The target is a DUF2591 domain-containing protein from Alcanivorax: MTKRIAIAELEGVALDWAVAEAEGLERIESQPPLIRHWLDQYGTPMSGTWCPTEDWSQCGPLMDEHLYRIDKPVNGDKCWAQTHDMKTIQGGPNRLIAACRAIVAAQNPSGFVDVPDELVEGE

The starting design is a minibinder of 66 residues: MSEEEKERAKFLLKQAIEEAKGDEDLFYFFGAVYNALVDGSIDVDLMLQAISKEPKAKKLFEKIIA

The two are predicted to dock like this:
Amino acid sequence: MTKRIAIAELEGVALDWAVAEAEGLERIESQPPLIRHWLDQYGTPMSGTWCPTEDWSQCGPLMDEHLYRIDKPVNGDKCWAQTHDMKTIQGGPNRLIAACRAIVAAQNPSGFVDVPDELVEGE
Amino acid sequence: MSEEEKERAKFLLKQAIEEAKGDEDLFYFFGAVYNALVDGSIDVDLMLQAISKEPKAKKLFEKIIA
């Protein structure tokens, strides 16, 4: 079962999941559900946890592939990111979250995603 | 006040989108800014900062608010 969430409000593991979905990664089924374990493009389990919202080494290649610009205004504490096709801008509290939201929003023009319930209620 | 400021920003952005027709990148930029503001992904302050970083957008927007 899923919950419909505005991309502008996505954070944490729900946003990590949405990025993995946008990248076409396959989630490894497990018990309990492990929300950070995915298969790569070759069907091989990824080493470590999937967390582009907190790991620059994971998010950096995504930024390079998908984004035209990421900026943090000089006197601001929020960031914004824009996709290469220029059509999508998203904001966030840091560069990683703004970038991840922009990547997800580019593939979800409604501005919403349907997130598995277990990923929303982990707080 | 924040809602009045947001509504004025949306109005100005619609004008900017119309004025940007003929420059595809600028048209998409203002469209993306508008959608992000409407969705609450950015606020008015962040909108203005983003516009100020694009020289063509800055010039166009300054003409509109003059």

The site spans several strands of the target and their adjoining loops. Binder helix 2 lays Y28, F29, A32 and A36 along the target's M86 to I89, and S41, in the following loop, hydrogen-bonds to target Q90 and the backbone of G91. From helix 3, L46, Q49 and A50 cover a patch around the target's P73 and W80. Binder D43, K53 and E54 form salt bridges with target K78, D71 and R69, respectively.

Every structure and every judgment of binding here comes from computation, not measurement. Each step edits the incumbent, the best design so far.

## Step 1: A50I

A50I, in helix 3, is predicted to stabilize the complex greatly. Alanine touches only the target's W80, whereas isoleucine reaches I89 as well, and binder K53 also settles against W80. The branched hydrocarbon side chain probably fills space beside the indole ring that a methyl group leaves open. The variant becomes the incumbent.

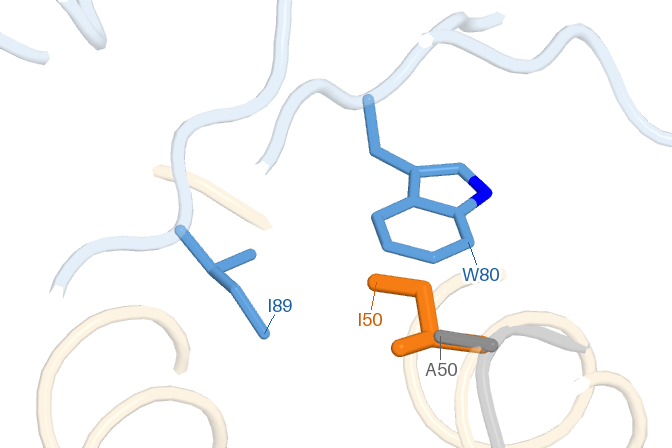
A50I with target W80 and I89, showing the old side chain in gray, the new one in orange and the target's residues in blue. In every panel, a dashed line is a polar contact in that particular model; only those that persist from model to model count as bonds in the text.

## Step 2: Q49H

Once Q49H is introduced in helix 3, the modelled interaction strengthens. Glutamine rests on the target's P73; histidine keeps that contact, leans on W80 and hydrogen-bonds to D71. A flat ring with polar nitrogens plausibly suits a spot where nonpolar surface meets a carboxylate. Q49H is carried forward with A50I.

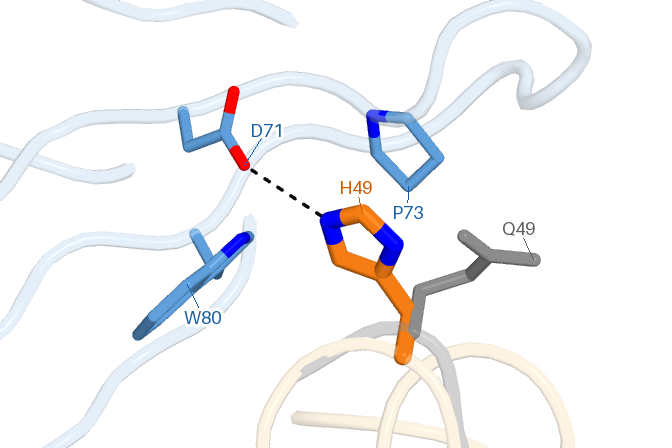
Q49H beside the target's D71, P73 and W80.

## Step 3: S41W

The S41W variant loses a great deal of predicted strength against the incumbent. In the loop between helices 2 and 3, serine fits against target Q90 and hydrogen-bonds to it and to the G91 backbone. With tryptophan, the binder cannot be placed reliably, so the explanation is an inference: a large ring probably lacks room and cannot replace the hydroxyl's bonds. S41 stays.

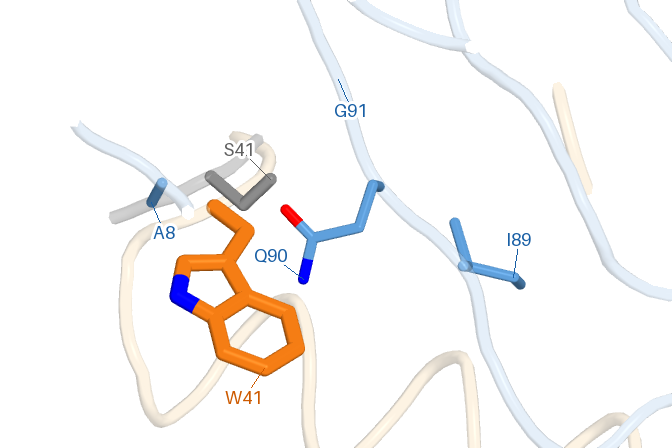
S41W with the target's A8, I89, Q90 and G91.

## Step 4: D25K

D25K, in helix 2, probably makes a better binder, according to the prediction. Aspartate only grazes the target's M86, while lysine lies against it. Lysine's methylene chain may be a better partner for methionine than a short carboxylate, although the reversal of charge could also contribute. D25K joins the incumbent.

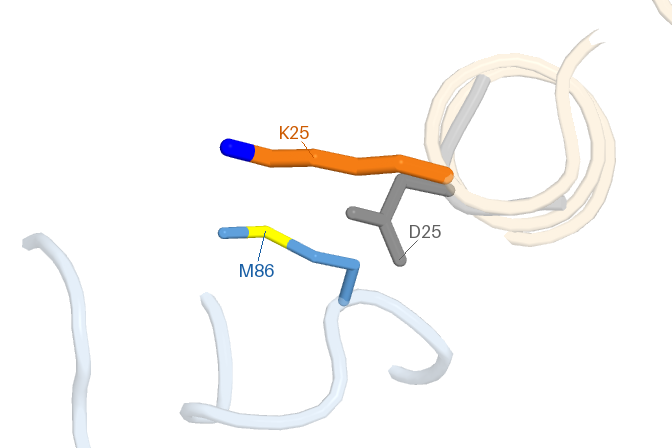
D25K next to the target's M86.

## Step 5: K53R

K53R, in helix 3, leaves the computed stability of the complex about unchanged. In the incumbent, lysine rests on target W80 and no longer has its starting salt bridge to D71. Arginine keeps the W80 contact, restores the bridge and adds a backbone hydrogen bond with target R69, but also brings its positive charge close to that residue. Repulsion may cancel the gains, and K53 is retained.

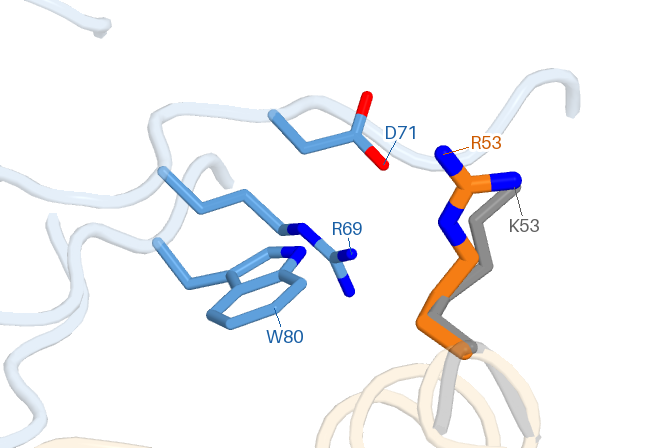
K53R among the target's R69, D71 and W80.

## Step 6: A36V

With A36V in helix 2, the predicted interaction weakens sharply. Alanine sits directly against the target's I89, and the valine variant yields no dependable model of the complex. The helix probably passes too close to the target to admit a branched side chain. The edit is dropped.

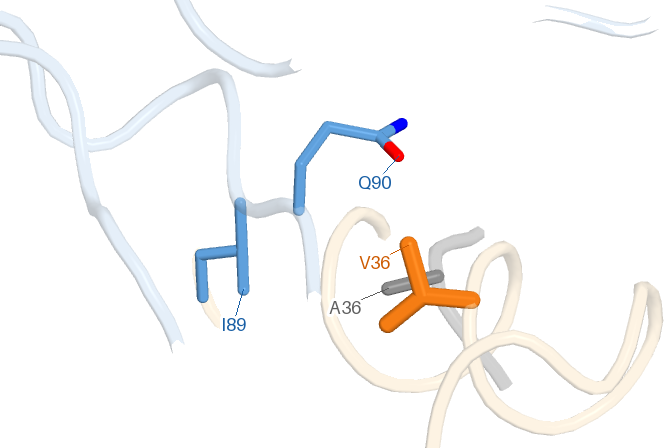
A36V with the target's I89 and Q90.

## Step 7: D39N

The D39N variant roughly keeps the incumbent's predicted strength. Aspartate and asparagine alike only brush the target's A8 from helix 2, suggesting that the charge here matters little. Binder F29 picks up a contact with target Q82, without evident benefit. D39 remains.

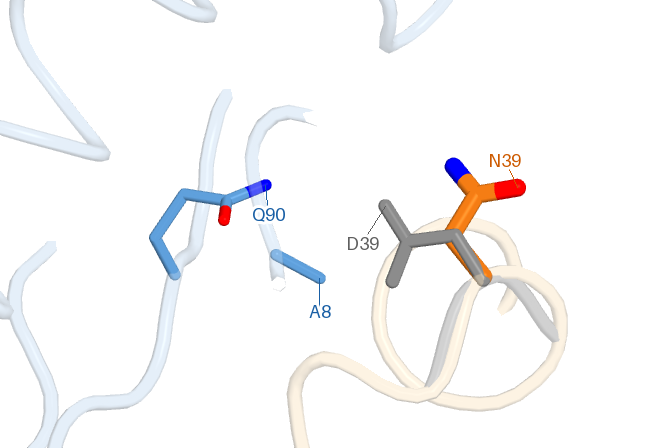
D39N with the target's A8 and Q90.

## Step 8: I50V

I50V is probably a neutral change for modelled binding. Valine still meets target W80 but falls short of I89, and binder H49 loses its hydrogen bond to target D71. Neither lost contact therefore seems essential, and the advantage over alanine may lie mainly in a compact, β-branched group against W80. The incumbent keeps I50.

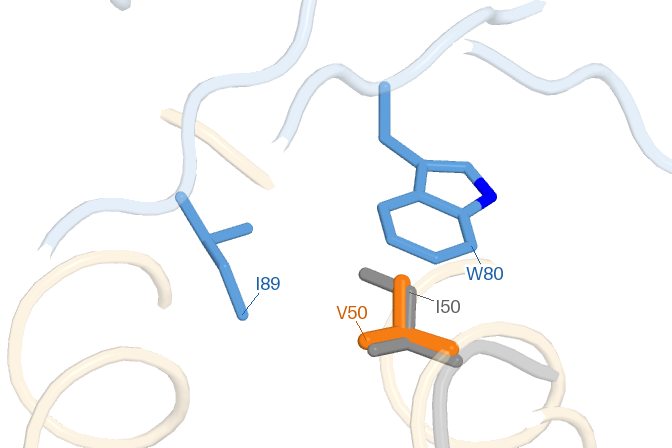
I50V beside the target's W80 and I89.

## Step 9: F29L

F29L, in helix 2, is expected to leave the complex about as stable as before. Phenylalanine presses on the target's I89, whereas leucine makes only glancing contact with Q82, M86 and I89. An aromatic ring appears dispensable when a smaller hydrophobic group takes its place. With nothing gained, F29 stays.

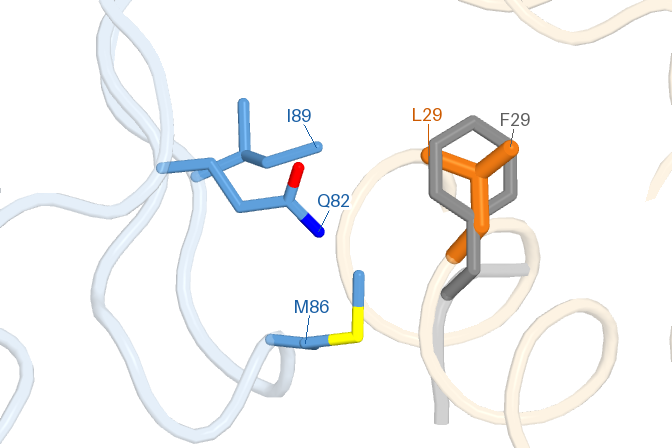
F29L with the target's Q82, M86 and I89.

## Step 10: A32Q

Once A32Q enters helix 2, the computed interaction becomes much weaker. Alanine nestles against the target's K87, T88 and I89. Glutamine keeps K87 and I89 but loses T88, and binder Y28, a helical turn away, comes off target M86 and K87. The longer side chain seems to wedge this part of the helix away from the target. The edit is not kept.

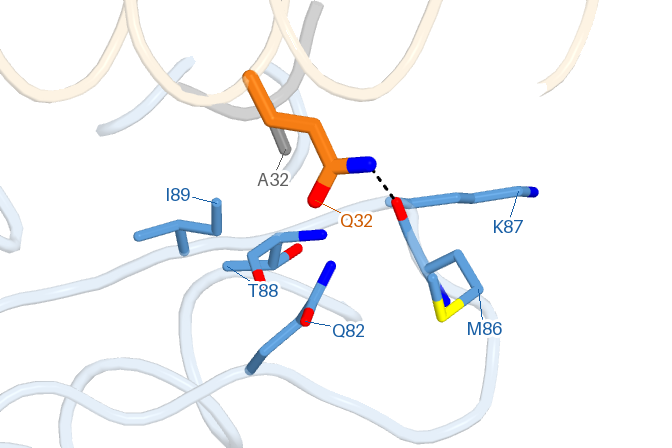
A32Q with the target's Q82, M86, K87, T88 and I89.

## Step 11: I50M

The I50M variant falls far below the incumbent in predicted strength. Methionine touches target W80 and I89 just as isoleucine does, so its own contacts do not explain the drop. Its neighbor on the binder, H49, does lose contact with W80, hinting that the longer, more flexible chain disturbs the fit around that ring. I50 is retained.

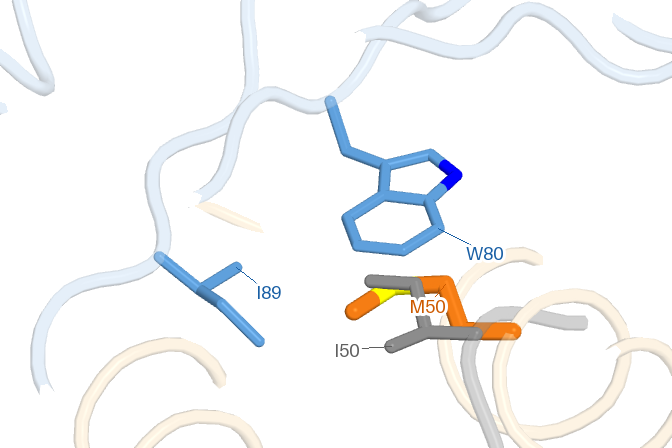
I50M with the target's W80 and I89.

## Step 12: A32N

By prediction, A32N probably makes a far worse binder. Asparagine retains alanine's contacts with target K87 and I89 and adds hydrogen bonds to the backbone of M86 and K87. As with glutamine, however, the T88 contact goes, and binder Y28 parts from M86 and K87. The new bonds apparently cannot repay the loss of a close fit, and A32 stays.

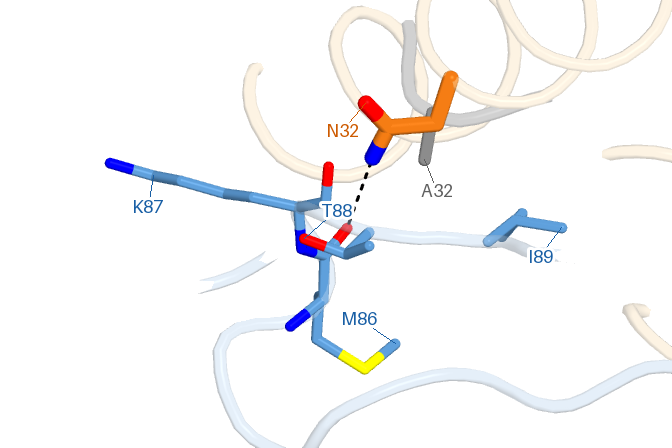
A32N along the target's M86, K87, T88 and I89.

## Step 13: V33F

V33F, in helix 2, is predicted to destabilize the complex severely. Valine hardly reaches the target's I89, and the phenylalanine variant has no trustworthy bound arrangement from which to read a cause. The ring may crowd the interface or the binder's own helices, since a light contact need not mean spare room. V33 is kept.

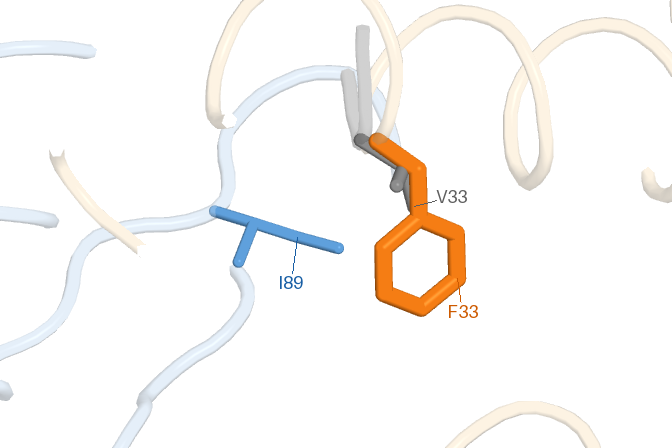
V33F near the target's I89.

## Step 14: E54K

With E54K in the loop after helix 3, the modelled interaction weakens greatly. Glutamate forms a salt bridge with target R69 in the starting design, though it only skims that residue in the incumbent. The lysine variant cannot be positioned with confidence. Repulsion from R69 is a plausible cause, because charges act beyond direct contact, but so faint a contact does not establish it. E54 remains.

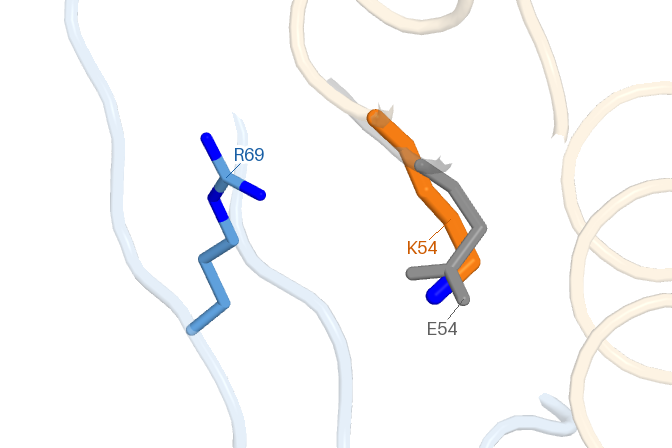
E54K with the target's R69.

## Step 15: S41Y

The S41Y variant gives up much of the incumbent's predicted strength. Serine's close, hydrogen-bonded fit at target Q90 and G91 gives way to an uncertain placement of the binder, as it does with tryptophan. Tyrosine has a hydroxyl too, but carries it at the far end of a ring, presumably too far out to serve the same partners. The edit is discarded.

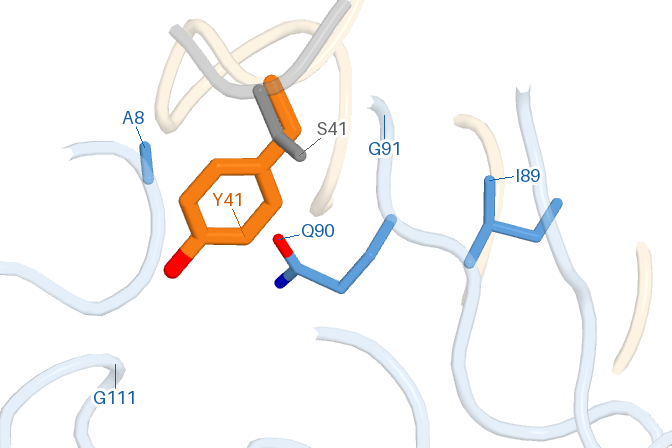
S41Y with the target's A8, I89, Q90, G91 and G111.

## Step 16: L46F

L46F, in helix 3, is expected to make a worse binder. Leucine in the incumbent lies on the target's P73 and W80, and phenylalanine extends to K78 and C79 as well. Meanwhile, binder S41 loses its packing against target Q90, and binder H49 its contact with W80. The ring seems to win its broader footprint at the expense of its neighbors. L46 stays.

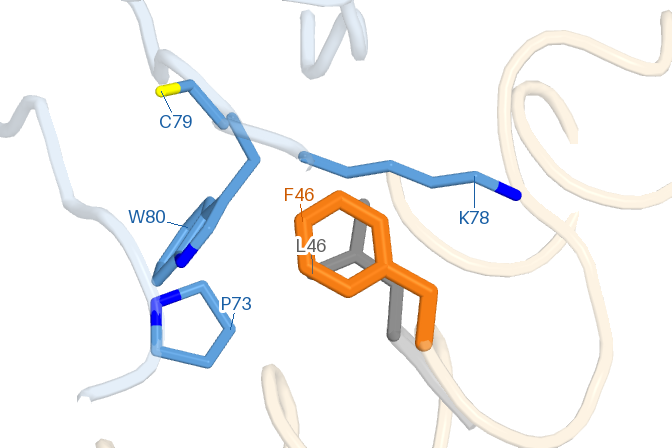
L46F among the target's P73, K78, C79 and W80.

## Step 17: D39T

D39T leaves the predicted stability of the complex essentially unchanged. Threonine, like aspartate, scarcely meets the target's A8. Together with the asparagine result, this suggests a peripheral position that accepts various small polar side chains. The incumbent stands.

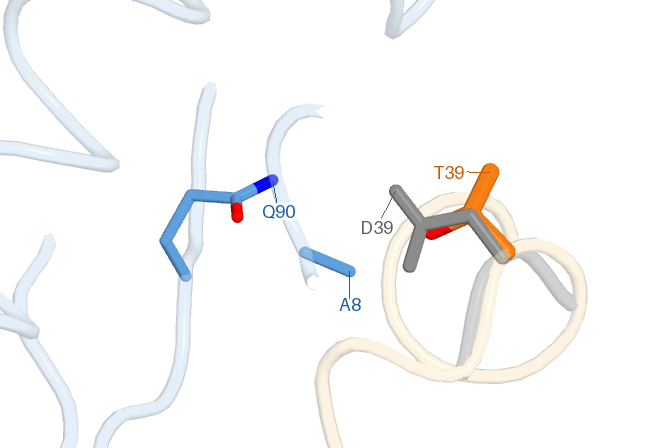
D39T with the target's A8 and Q90.

## Step 18: I50W

Once I50W is introduced, the computed interaction weakens drastically. Isoleucine fits against target W80 and I89, but the tryptophan variant has no reliable bound structure. The space probably cannot hold an indole, consistent with a position that prefers isoleucine or valine to both smaller and longer side chains. The edit is set aside.

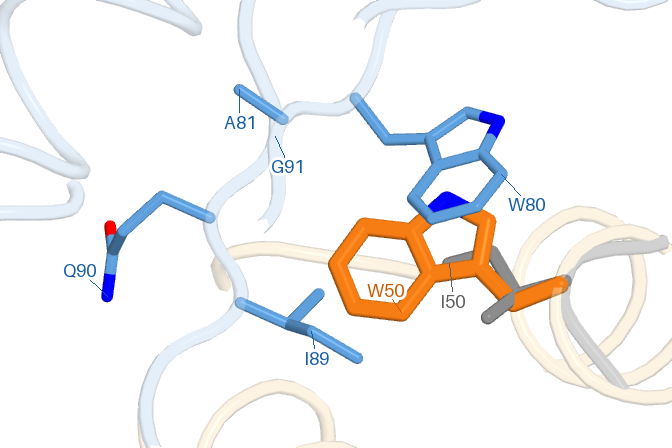
I50W, with the variant laid onto the incumbent's pose, beside the target's W80, A81, I89, Q90 and G91.

## Step 19: F29W

The F29W variant is far weaker than the incumbent in the prediction. Tryptophan keeps phenylalanine's contact with target I89, but neighboring binder Y28 loses its hold on target M86. Since leucine is tolerated here, excess bulk that shifts Y28 is a reasonable inference. F29 is retained.

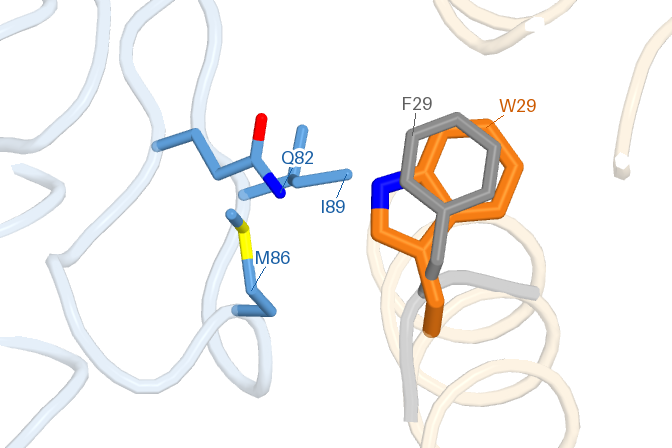
F29W with the target's Q82, M86 and I89.

## The final design

The best design carries D25K, Q49H and A50I. Its interface is modelled with confidence, and it is predicted to bind far better than the starting design.

Its sequence is: MSEEEKERAKFLLKQAIEEAKGDEKLFYFFGAVYNALVDGSIDVDLMLHIISKEPKAKKLFEKIIA

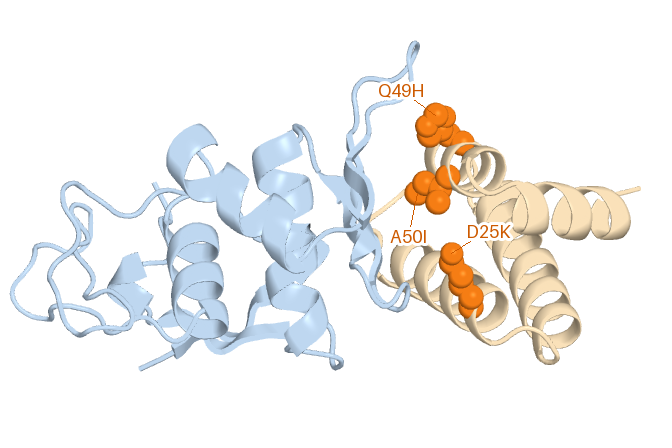
The whole final complex, with the target in pale blue, the binder in pale orange and the side chains that differ from the start as orange spheres.

## What this target wants

The predictions favor a binder that fits closely over the target's W80 and I89. On binder helix 3, that means a compact, β-branched hydrophobic residue at 50, either isoleucine or valine, with leucine at 46 and histidine at 49 covering target P73 and W80. The histidine's packing may matter more than its hydrogen bond to target D71: the packing disappears in variants predicted to be weaker, whereas the bond disappears in a neutral one.

On helix 2, the predictions favor alanine at 32 and 36, valine over phenylalanine at 33, phenylalanine or leucine at 29, and lysine at 25 against target M86. Binder Y28 is never edited, but the loss of its contacts repeatedly accompanies large predicted setbacks. In the binder's loops, serine is preferred to aromatic residues at 41, beside target Q90 and G91, and glutamate to lysine at 54, near target R69. Position 39 accepts aspartate, asparagine or threonine, and 53 accepts lysine or arginine.

The predictions disfavor a positive charge at binder position 54, methionine or tryptophan at 50, and added bulk at 29, 32, 33, 36, 41 or 46. On this surface, a side chain that gains contacts of its own appears to be a poor trade when it loosens the packing of its neighbors.